Nanobody variants against UDP-glycosyltransferase 83A1-like

An arginine stands out on one helix of the target, its long, charged side chain set among leucine, valine and cysteine neighbors. The target is UDP-glycosyltransferase 83A1-like from Poales, possibly a single domain of it, and the binder is a nanobody (VHH).

Target sequence: MAAPHVLALPFPAQGHVIPLMQLSHRLVEHGVEVTFVNTEANHALELDAMPADGAGRPPLDGIHLVGVPDGLADGDDRKDIGKLVDALPRHMPGCLEELVRRVEASGGTKISWLIADQGMGWAFEVANKLGIRAACF

Starting nanobody: QVQLAESGGGLVQPGGSLRLSCSASGGLVGISVVGWYRQAPGKQRELVASIILFGGGKTNYADSVKGRFTISRDNVEKRVYLEMNNLKPEDTAVYYCNARFLRTNYWGQGTQVTVSS

Here is the predicted structure of the unmutated complex.
């Protein structure tokens, strides 16, 4: 019997990412597979994504860190919370659907749970559409 | 499976410019890092430039291309670009896009860049 695969979706601002990452490590300790969403606004995890030929040791053992666009232009200020809050629900729902499909196509355990920061409340509609169970963090 | 397609290669004179483009099937969703590599005949494949597709978009460049090449992403077009300026004959190679998804690296089939008088 395969352990569940959780999609972890933080609100991409300082103070929101680390607590959900801490929960994700606890889930991994209990055999849960975790895919953790990262965006252009989340600087705290940049070093873990270094290229393979130049990569050091990954600090996120057991967690799949994936990049998902936030929908802002390259020149937009990611510290502008108002712009971020406006862009995420317009652009990210489709990206999350595609992410779930792409993870499923990769041959691993299908994503069956979404754990989303309360600031990402729009994501529950996505989970419902995809038949995925969801929890607020 | 992530399928990558490169475009923008070609023949150009020394001092010229080219822009390479990399696209992924299904867009850039879930991809954490994109890199451009190149391989000249008889040489090993080498990293040219890379970009992290989240956070501040940190980039890295090989010393041989710093100041001449720029890697960037376009979230609207869902592409990663390599702008190559002031091209030199030693830049002649097949250029490959590489993308990382779920700890796996995927490669394009490559696009030829030839810098010749």
């Amino acid at each position: 019997m395969a352990a569940p695969h959780v999609l972890a979706l933080p609100f991409p601002a300082q103070g929101h990412v680390i607590p959900l990452m801490q929960l994700s490590h606890r889930l991994v300790e209990h055999g849960v597979e975790v895919t953790f969403v990262n965006t252009e606004a989340n600087h705290a995890l940049e070093l873990d994504a270094m290229p393979a030929d130049g990569a050091g040791r990954p600090p996120l053992d057991g967690i799949h860190l994936v990049g998902v666009p936030d929908g802002l232009a390259d020149g937009d200020d990611r510290k502008d919370i108002g712009k971020l809050v406006d862009a995420l629900p317009r652009h990210m729902p489709g990206c999350l659907e595609e992410l779930v499909r792409r993870v499923e196509a990769s041959g691993g355990t299908k994503i069956s749970w979404l754990i989303a920061d309360q600031g990402m409340g729009w994501a529950f509609e996505v989970a419902n559409k995809l038949g995925i169970r969801a929890a607020c963090f | 499976q992530v399928q990558l397609a490169e475009s923008g290669g070609g023949l150009v004179q020394p001092g010229g410019s080219l822009r390479l483009s990399c696209s992924a099937s299904g867009g850039l969703v879930g991809i954490s890092v994109v890199g451009w590599y190149r391989q000249a005949p008889g040489k090993q494949r080498e990293l040219v430039a890379s970009i992290i597709l989240f956070g501040g978009g940190k980039t890295n460049y090989a010393d041989s291309v710093k100041g001449r090449f720029t890697i960037s992403r376009d979230n609207v077009e869902k592409r990663v670009y390599l702008e190559m300026n002031n091209l030199k004959p030693e830049d002649t190679a097949v250029y490959y896009c590489n993308a990382r998804f779920l700890r796996t690296n995927y490669w394009g089939q490559g696009t030829q860049v030839t810098v010749s008088s």

That arginine is target R102. Numbering runs sequentially along each chain and follows no antibody scheme. Every structure and outcome here is computed, and none comes from a binding measurement. Each variant is compared with the parent sequence, meaning the best design so far.

Variant 1. I31Y+G57D puts an aromatic ring in CDR1 and an acid in CDR2. The starting nanobody has no reliable placement on the target, so neither old residue has assignable contacts. Predicted affinity falls. The variant is also unplaced, which leaves the cause open.

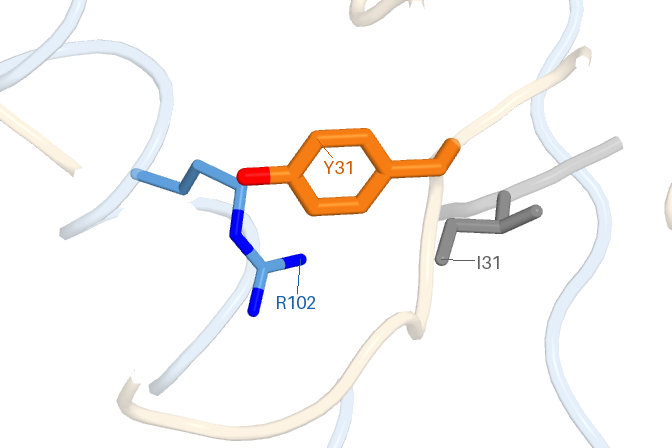
I31Y with target R102; in the close-ups the old side chain is gray, the new one orange and the target's residues blue. The close-ups each come from a single predicted structure, whose polar contacts are dashed; the text counts only contacts that most of the models share.

Variant 2. L28E+R103E replaces a CDR1 leucine and a CDR3 arginine, both without defined partners, with glutamates. Predicted binding is essentially unchanged, and the parent sequence stays. The shift toward negative charge does not settle the nanobody on the target.

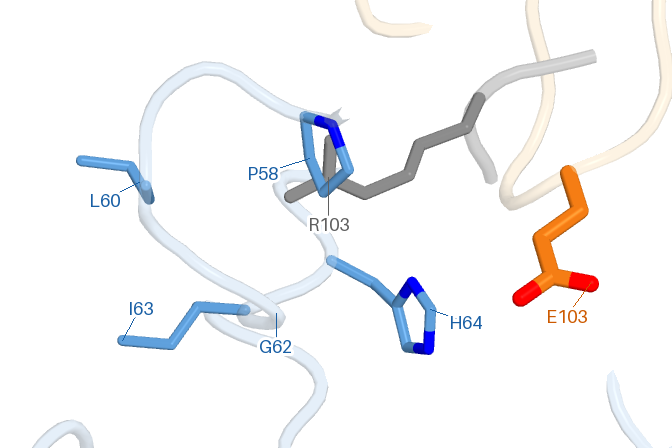
Binder R103E with target P58, L60, G62, I63 and H64.

Variant 3. I31N+G55Y+G56N makes a CDR1 position polar and gives side chains to two CDR2 glycines, none of which has known contacts. The variant scores below the parent sequence. Losing glycines may restrict the loop, but the docking remains too uncertain to tell.

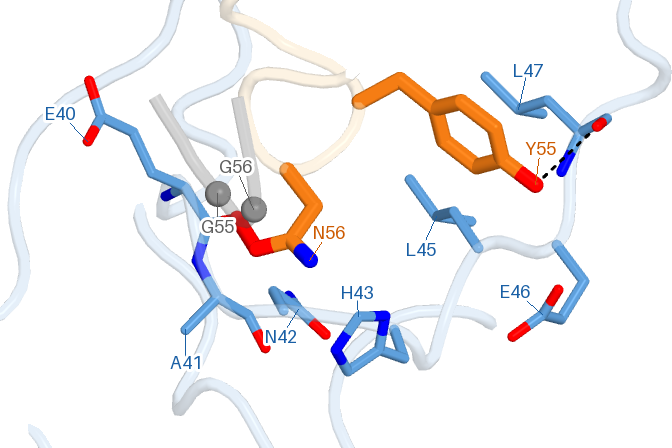
G55Y+G56N with target E40, H43, E46 and L47, the old binder laid onto the new pose.

Variant 4. K58Y+N105Q removes a positive charge from CDR2 and lengthens an amide in CDR3, again with no established contacts to lose. The pair is predicted to diminish binding. No dependable binding mode emerges to show which mutation matters.

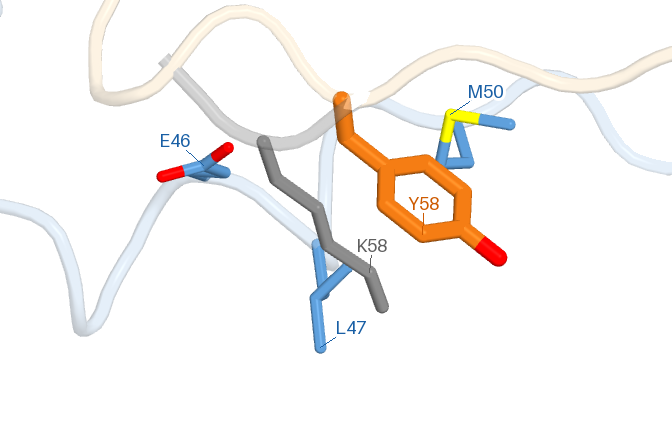
K58Y with target E46, L47 and M50.

Variant 5. F54L trades a CDR2 ring, whose partners are unresolved, for a smaller aliphatic side chain. Predicted affinity holds about level, and F54 stays. With neither design reliably docked, this says little about what the position needs in a formed interface.

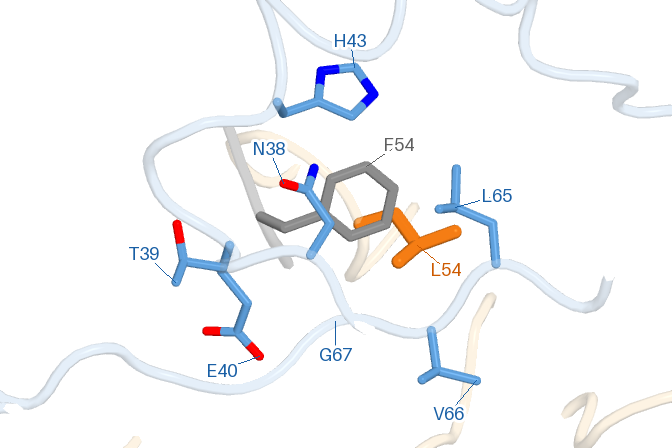
F54L with target N38, T39, E40 and G67.

Variant 6. S32K+G57S enlarges two small residues in CDR1 and CDR2, neither yet located against the target. The result is roughly a tie, and the pair is not kept. Binder K32 only grazes target L65, while S57 finds no consistent partner.

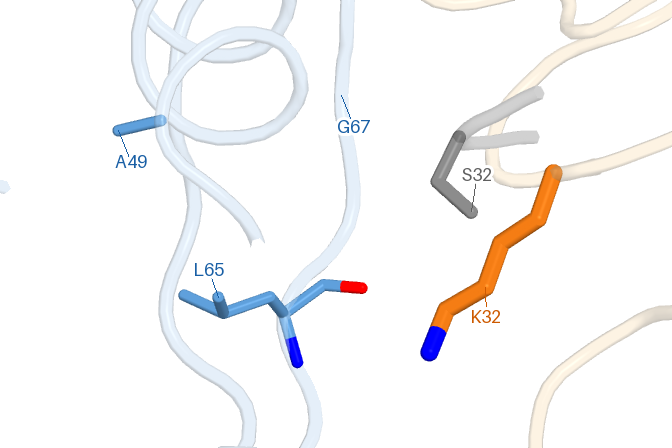
S32K with target A49, L65 and G67.

Variant 7. G30I+I31K+K58Y adds bulk and charge to CDR1 and a tyrosine to CDR2, where the old contacts are undetermined. Predicted affinity falls. The variant has no trustworthy orientation, so contacts cannot explain the loss.

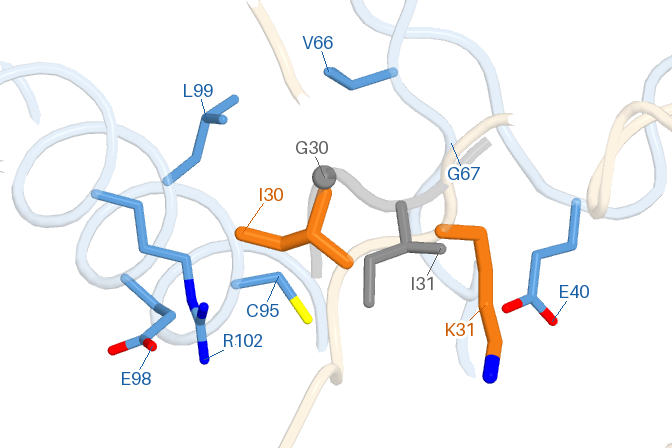
G30I+I31K with target V66, G67, C95, L99 and R102.

Variant 8. L28F exchanges a CDR1 leucine with no assignable contacts for phenylalanine. The modelled interface improves, and this becomes the parent sequence. The nanobody now has a defined placement, although F28 itself only brushes target R102. So light a contact hardly explains the gain, and the ring may instead help shape CDR1.

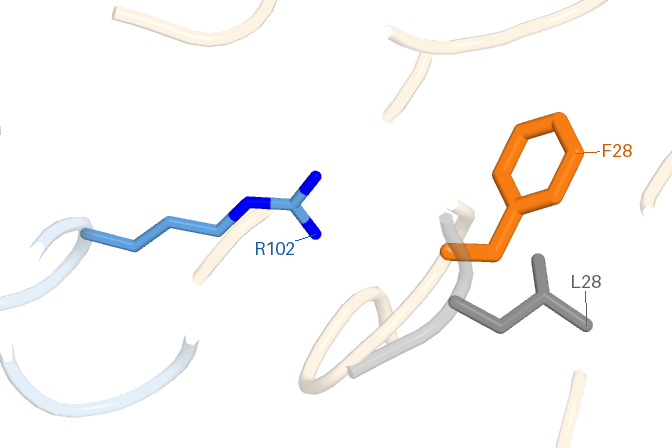
L28F with target R102.

Variant 9. L102F enlarges the CDR3 leucine that rests against target H64. The variant scores below the parent sequence. The defined placement is lost, suggesting that a rigid ring fits this spot less well than leucine does.

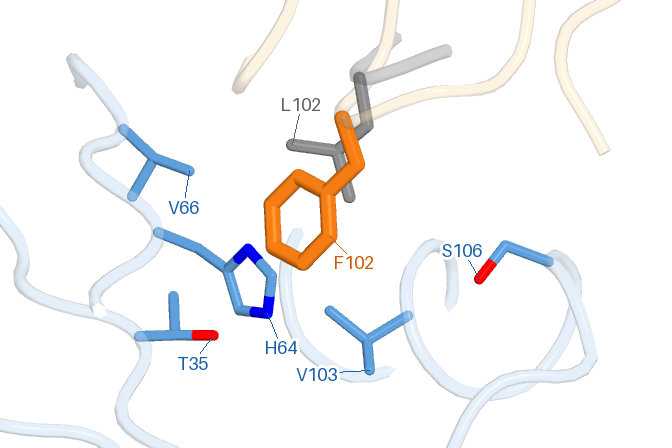
Binder L102F with target T35, H64, V66, V103 and S106.

Variant 10. G55R+F101L+T104E alters CDR2 and CDR3. Binder G55 shares a main-chain hydrogen bond with target E40, F101 lies against target L99, R102, V103 and S106, and T104 skims target S106. Predicted affinity falls sharply. No reliable docking survives. A stiffer CDR2, reduced packing on the helix or the new charge could each contribute.

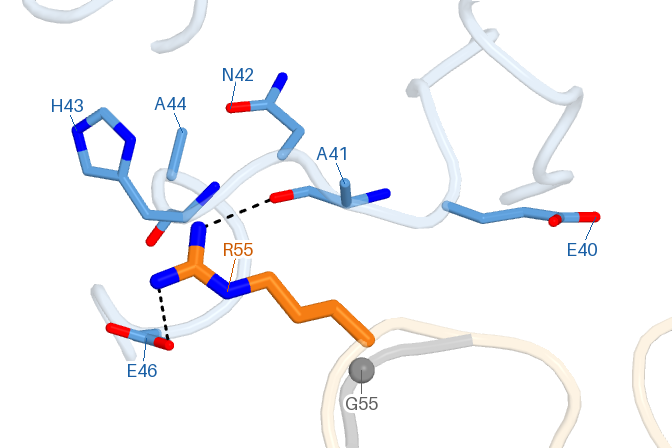
G55R with target E40, A41, N42, H43, A44 and E46.

Variant 11. F28L+G30N+F101Y restores the original leucine near target R102, replaces a glycine whose backbone bonds to that of target G67, and adds a hydroxyl to the ring lying on the target helix. The modelled interface deteriorates badly. The placement is uncertain again. Undoing variant 8 probably accounts for part of this, but the other mutations cannot be judged separately.

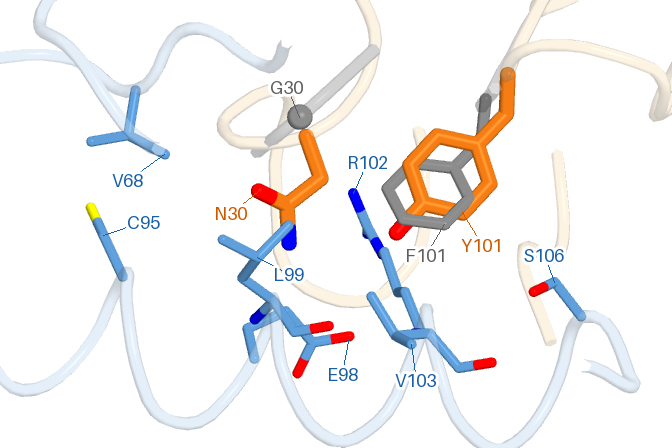
F101Y+G30N with target V68, L99, R102, V103 and S106, the variant laid onto the earlier design's pose.

Variant 12. V29I+K58R+N105D changes each CDR. Binder V29 sits against target C95, E98 and L99, with its backbone bonded to target R102, while K58 and N105 have no stable partners. Predicted affinity rises, and all three mutations are carried forward. I29 keeps the valine's contacts, R58 reaches target L47, and D105 forms a salt bridge with target R57. The nanobody shifts: its G56 backbone bonds to target E46, its L102 meets target V103, and its R100 comes near the like-charged target R57. Binder V2, F54 and G55 lose their contacts with target R102, H43 and E40, respectively. Engaging two idle positions plausibly outweighs these losses, though no mutation is isolated.

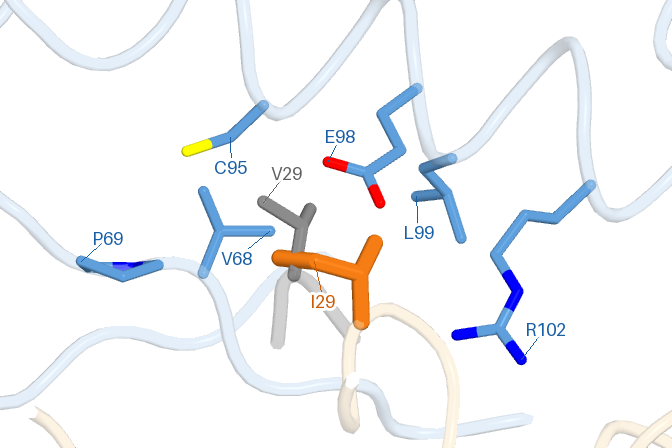
V29I with target C95, E98, L99 and R102.

Variant 13. S32Y+F101I adds a ring to CDR1 and removes one from CDR3. Binder S32 makes only glancing contact with target P58 and L65, and F101 now rests on target R102, V103 and S106. The pair is predicted to boost binding and enters the parent sequence. Y32 presses against target L47, P58 and L65, while I101 retains target R102 and S106. Binder V2 regains target R102, and T104 bonds to the backbone of target S106. Against that, links to target E46 and from binder R103 to target H64 disappear, and the D74 residues of the two chains draw close. Fuller packing at position 32 is a likely benefit, but its share is unknown.

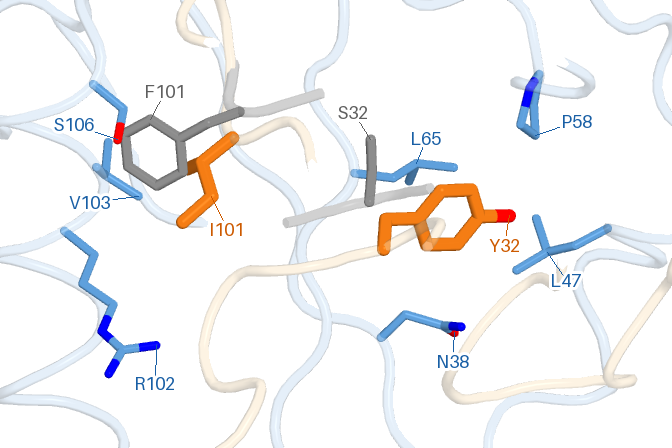
S32Y+F101I with target L47, P58, L65, R102 and S106.

Variant 14. G55R+R58K+I101F replaces a glycine now paired with the main chain of target T39, an arginine bonded to the backbone of target M50, and the isoleucine on target R102 and S106. The modelled interface deteriorates. R55 scarcely reaches target L45, K58 holds no lasting contact, and F101 lies on target R102 and V103. CDR3 gains hydrogen bonds to the target backbone at P58 and L60 but loses the one from T104 to target S106. Weaker anchoring of CDR2 may be the cause.

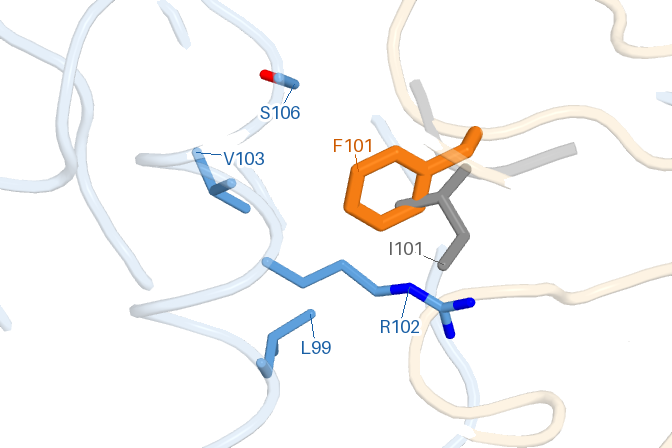
I101F with target L99, R102, V103 and S106.

Variant 15. Y32I puts a compact, branched side chain in place of the ring that touches target L47, P58 and L65. It scores above the parent sequence and replaces it. I32 lies along the target strand at L65, V66 and G67, and binder L102 picks up target S106. As the only mutation, it earns the credit: isoleucine probably fits this largely nonpolar strand more closely than the bulkier tyrosine.

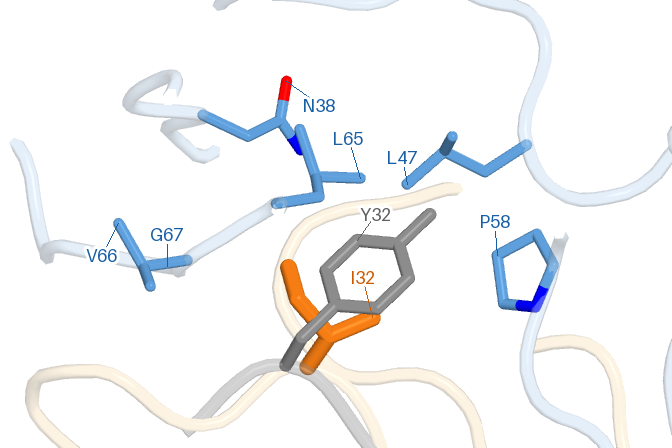
Y32I with target L47, P58, L65, V66 and G67.

Variant 16. F28G+L102V trims two hydrophobic residues. Binder F28 lightly touches target G67 and R102, and binder L102 nestles against target H64, V103 and S106. Predicted affinity falls steeply. G28 keeps the faint contacts, but V102 no longer reaches target S106. Binder S25, S50 and F54 lose hydrogen bonds to target R102, A55 and N38, respectively, despite new packing on target N38 and G108. A looser CDR1 and a shorter reach from CDR3 could both be responsible.

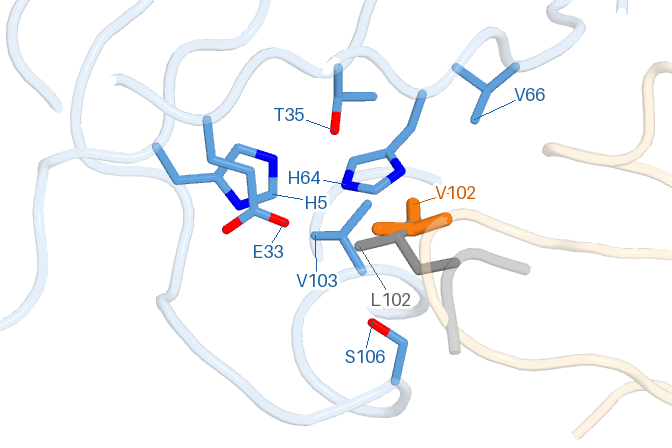
Binder L102V with target H64, V66, V103 and S106.

Variant 17. S50W+F54Y enlarges two CDR2 residues. Binder S50 bonds to the backbone of target A55, while F54 covers target T39, E40, G67, V68 and P69 and bonds through its own backbone to target N38. The mutations are predicted to diminish binding. W50 meets target M50, P51 and G56, and Y54 keeps the ring's packing, but both hydrogen bonds vanish. Binder R58 also loses bonds to target D48 and M50, and V33 leaves target R57. The tryptophan may be displacing this target loop.

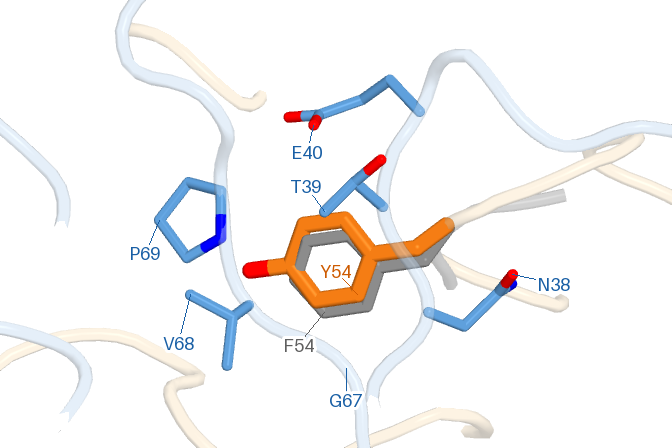
F54Y with target N38, T39, E40, G67, V68 and P69.

Variant 18. F54Y+R58K+I101F changes the same CDR2 ring, the arginine bonded to the target backbone at L47, D48, M50 and G56, and the isoleucine on target R102 and S106. The variant scores far below the parent sequence. Y54 retains only target G67, V68 and P69, and K58 disengages. F101 contacts target L99, R102 and V103, while binder L102 and R103 lose their hold around target S106 and G107. New contacts with target A55, P58 and L60 do not compensate. Lysine probably cannot reproduce the spread of hydrogen bonds from arginine's guanidinium group, though all three mutations may contribute.

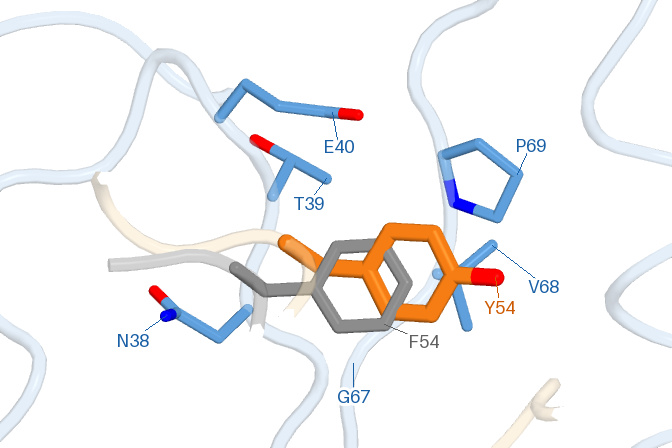
F54Y shown with target N38 to E40 and G67 to P69.

The best design is variant 15, which carries L28F+V29I+S32I+K58R+F101I+N105D relative to the start. It scores far above the starting nanobody, and its interface is predicted with confidence.

Final nanobody: QVQLAESGGGLVQPGGSLRLSCSASGGFIGIIVVGWYRQAPGKQRELVASIILFGGGRTNYADSVKGRFTISRDNVEKRVYLEMNNLKPEDTAVYYCNARILRTDYWGQGTQVTVSS

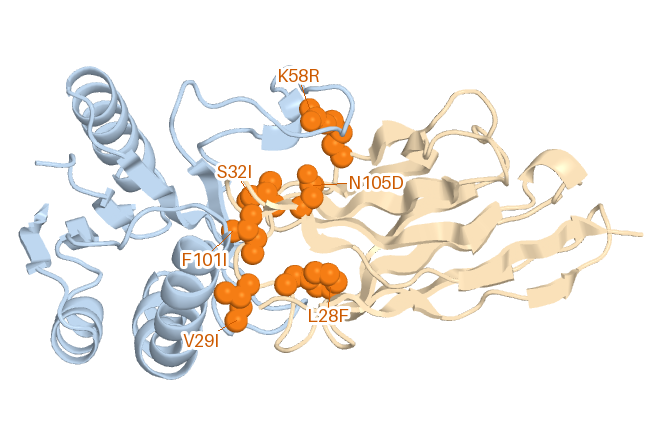
The whole final complex, with the target pale blue, the binder pale orange and the side chains that differ from the start as orange spheres.

Against this target, the predictions favor well-fitted hydrophobic side chains on the helix and strand. Binder I29 lies on target C95, E98 and L99, I32 on the strand from L65 to G67, I101 on target R102 and S106, and L102 on target H64, V103 and S106. Binder F54 spans target T39, E40 and G67 to P69. Target R102 is held by the binder backbone at S25, G27 and I29. Single mutations support phenylalanine over leucine at 28, isoleucine over tyrosine at 32, and leucine over phenylalanine at 102.

Around this core, the models favor polar partners: arginine at 58 for the target backbone near D48, a small serine at 50 for target A55, and aspartate at 105 for target R57. Binder R103 pairs with target E33 and, with T104 and Y106, grips the helix end at target S106. These preferences rest on contacts and combined mutations, so they are less certain.

The predictions argue against a ring at binder position 102. More tentatively, they disfavor combinations that shorten 102, remove the ring at 28, return lysine to 58, crowd 50, put tyrosine at 54, or replace G30 or G55.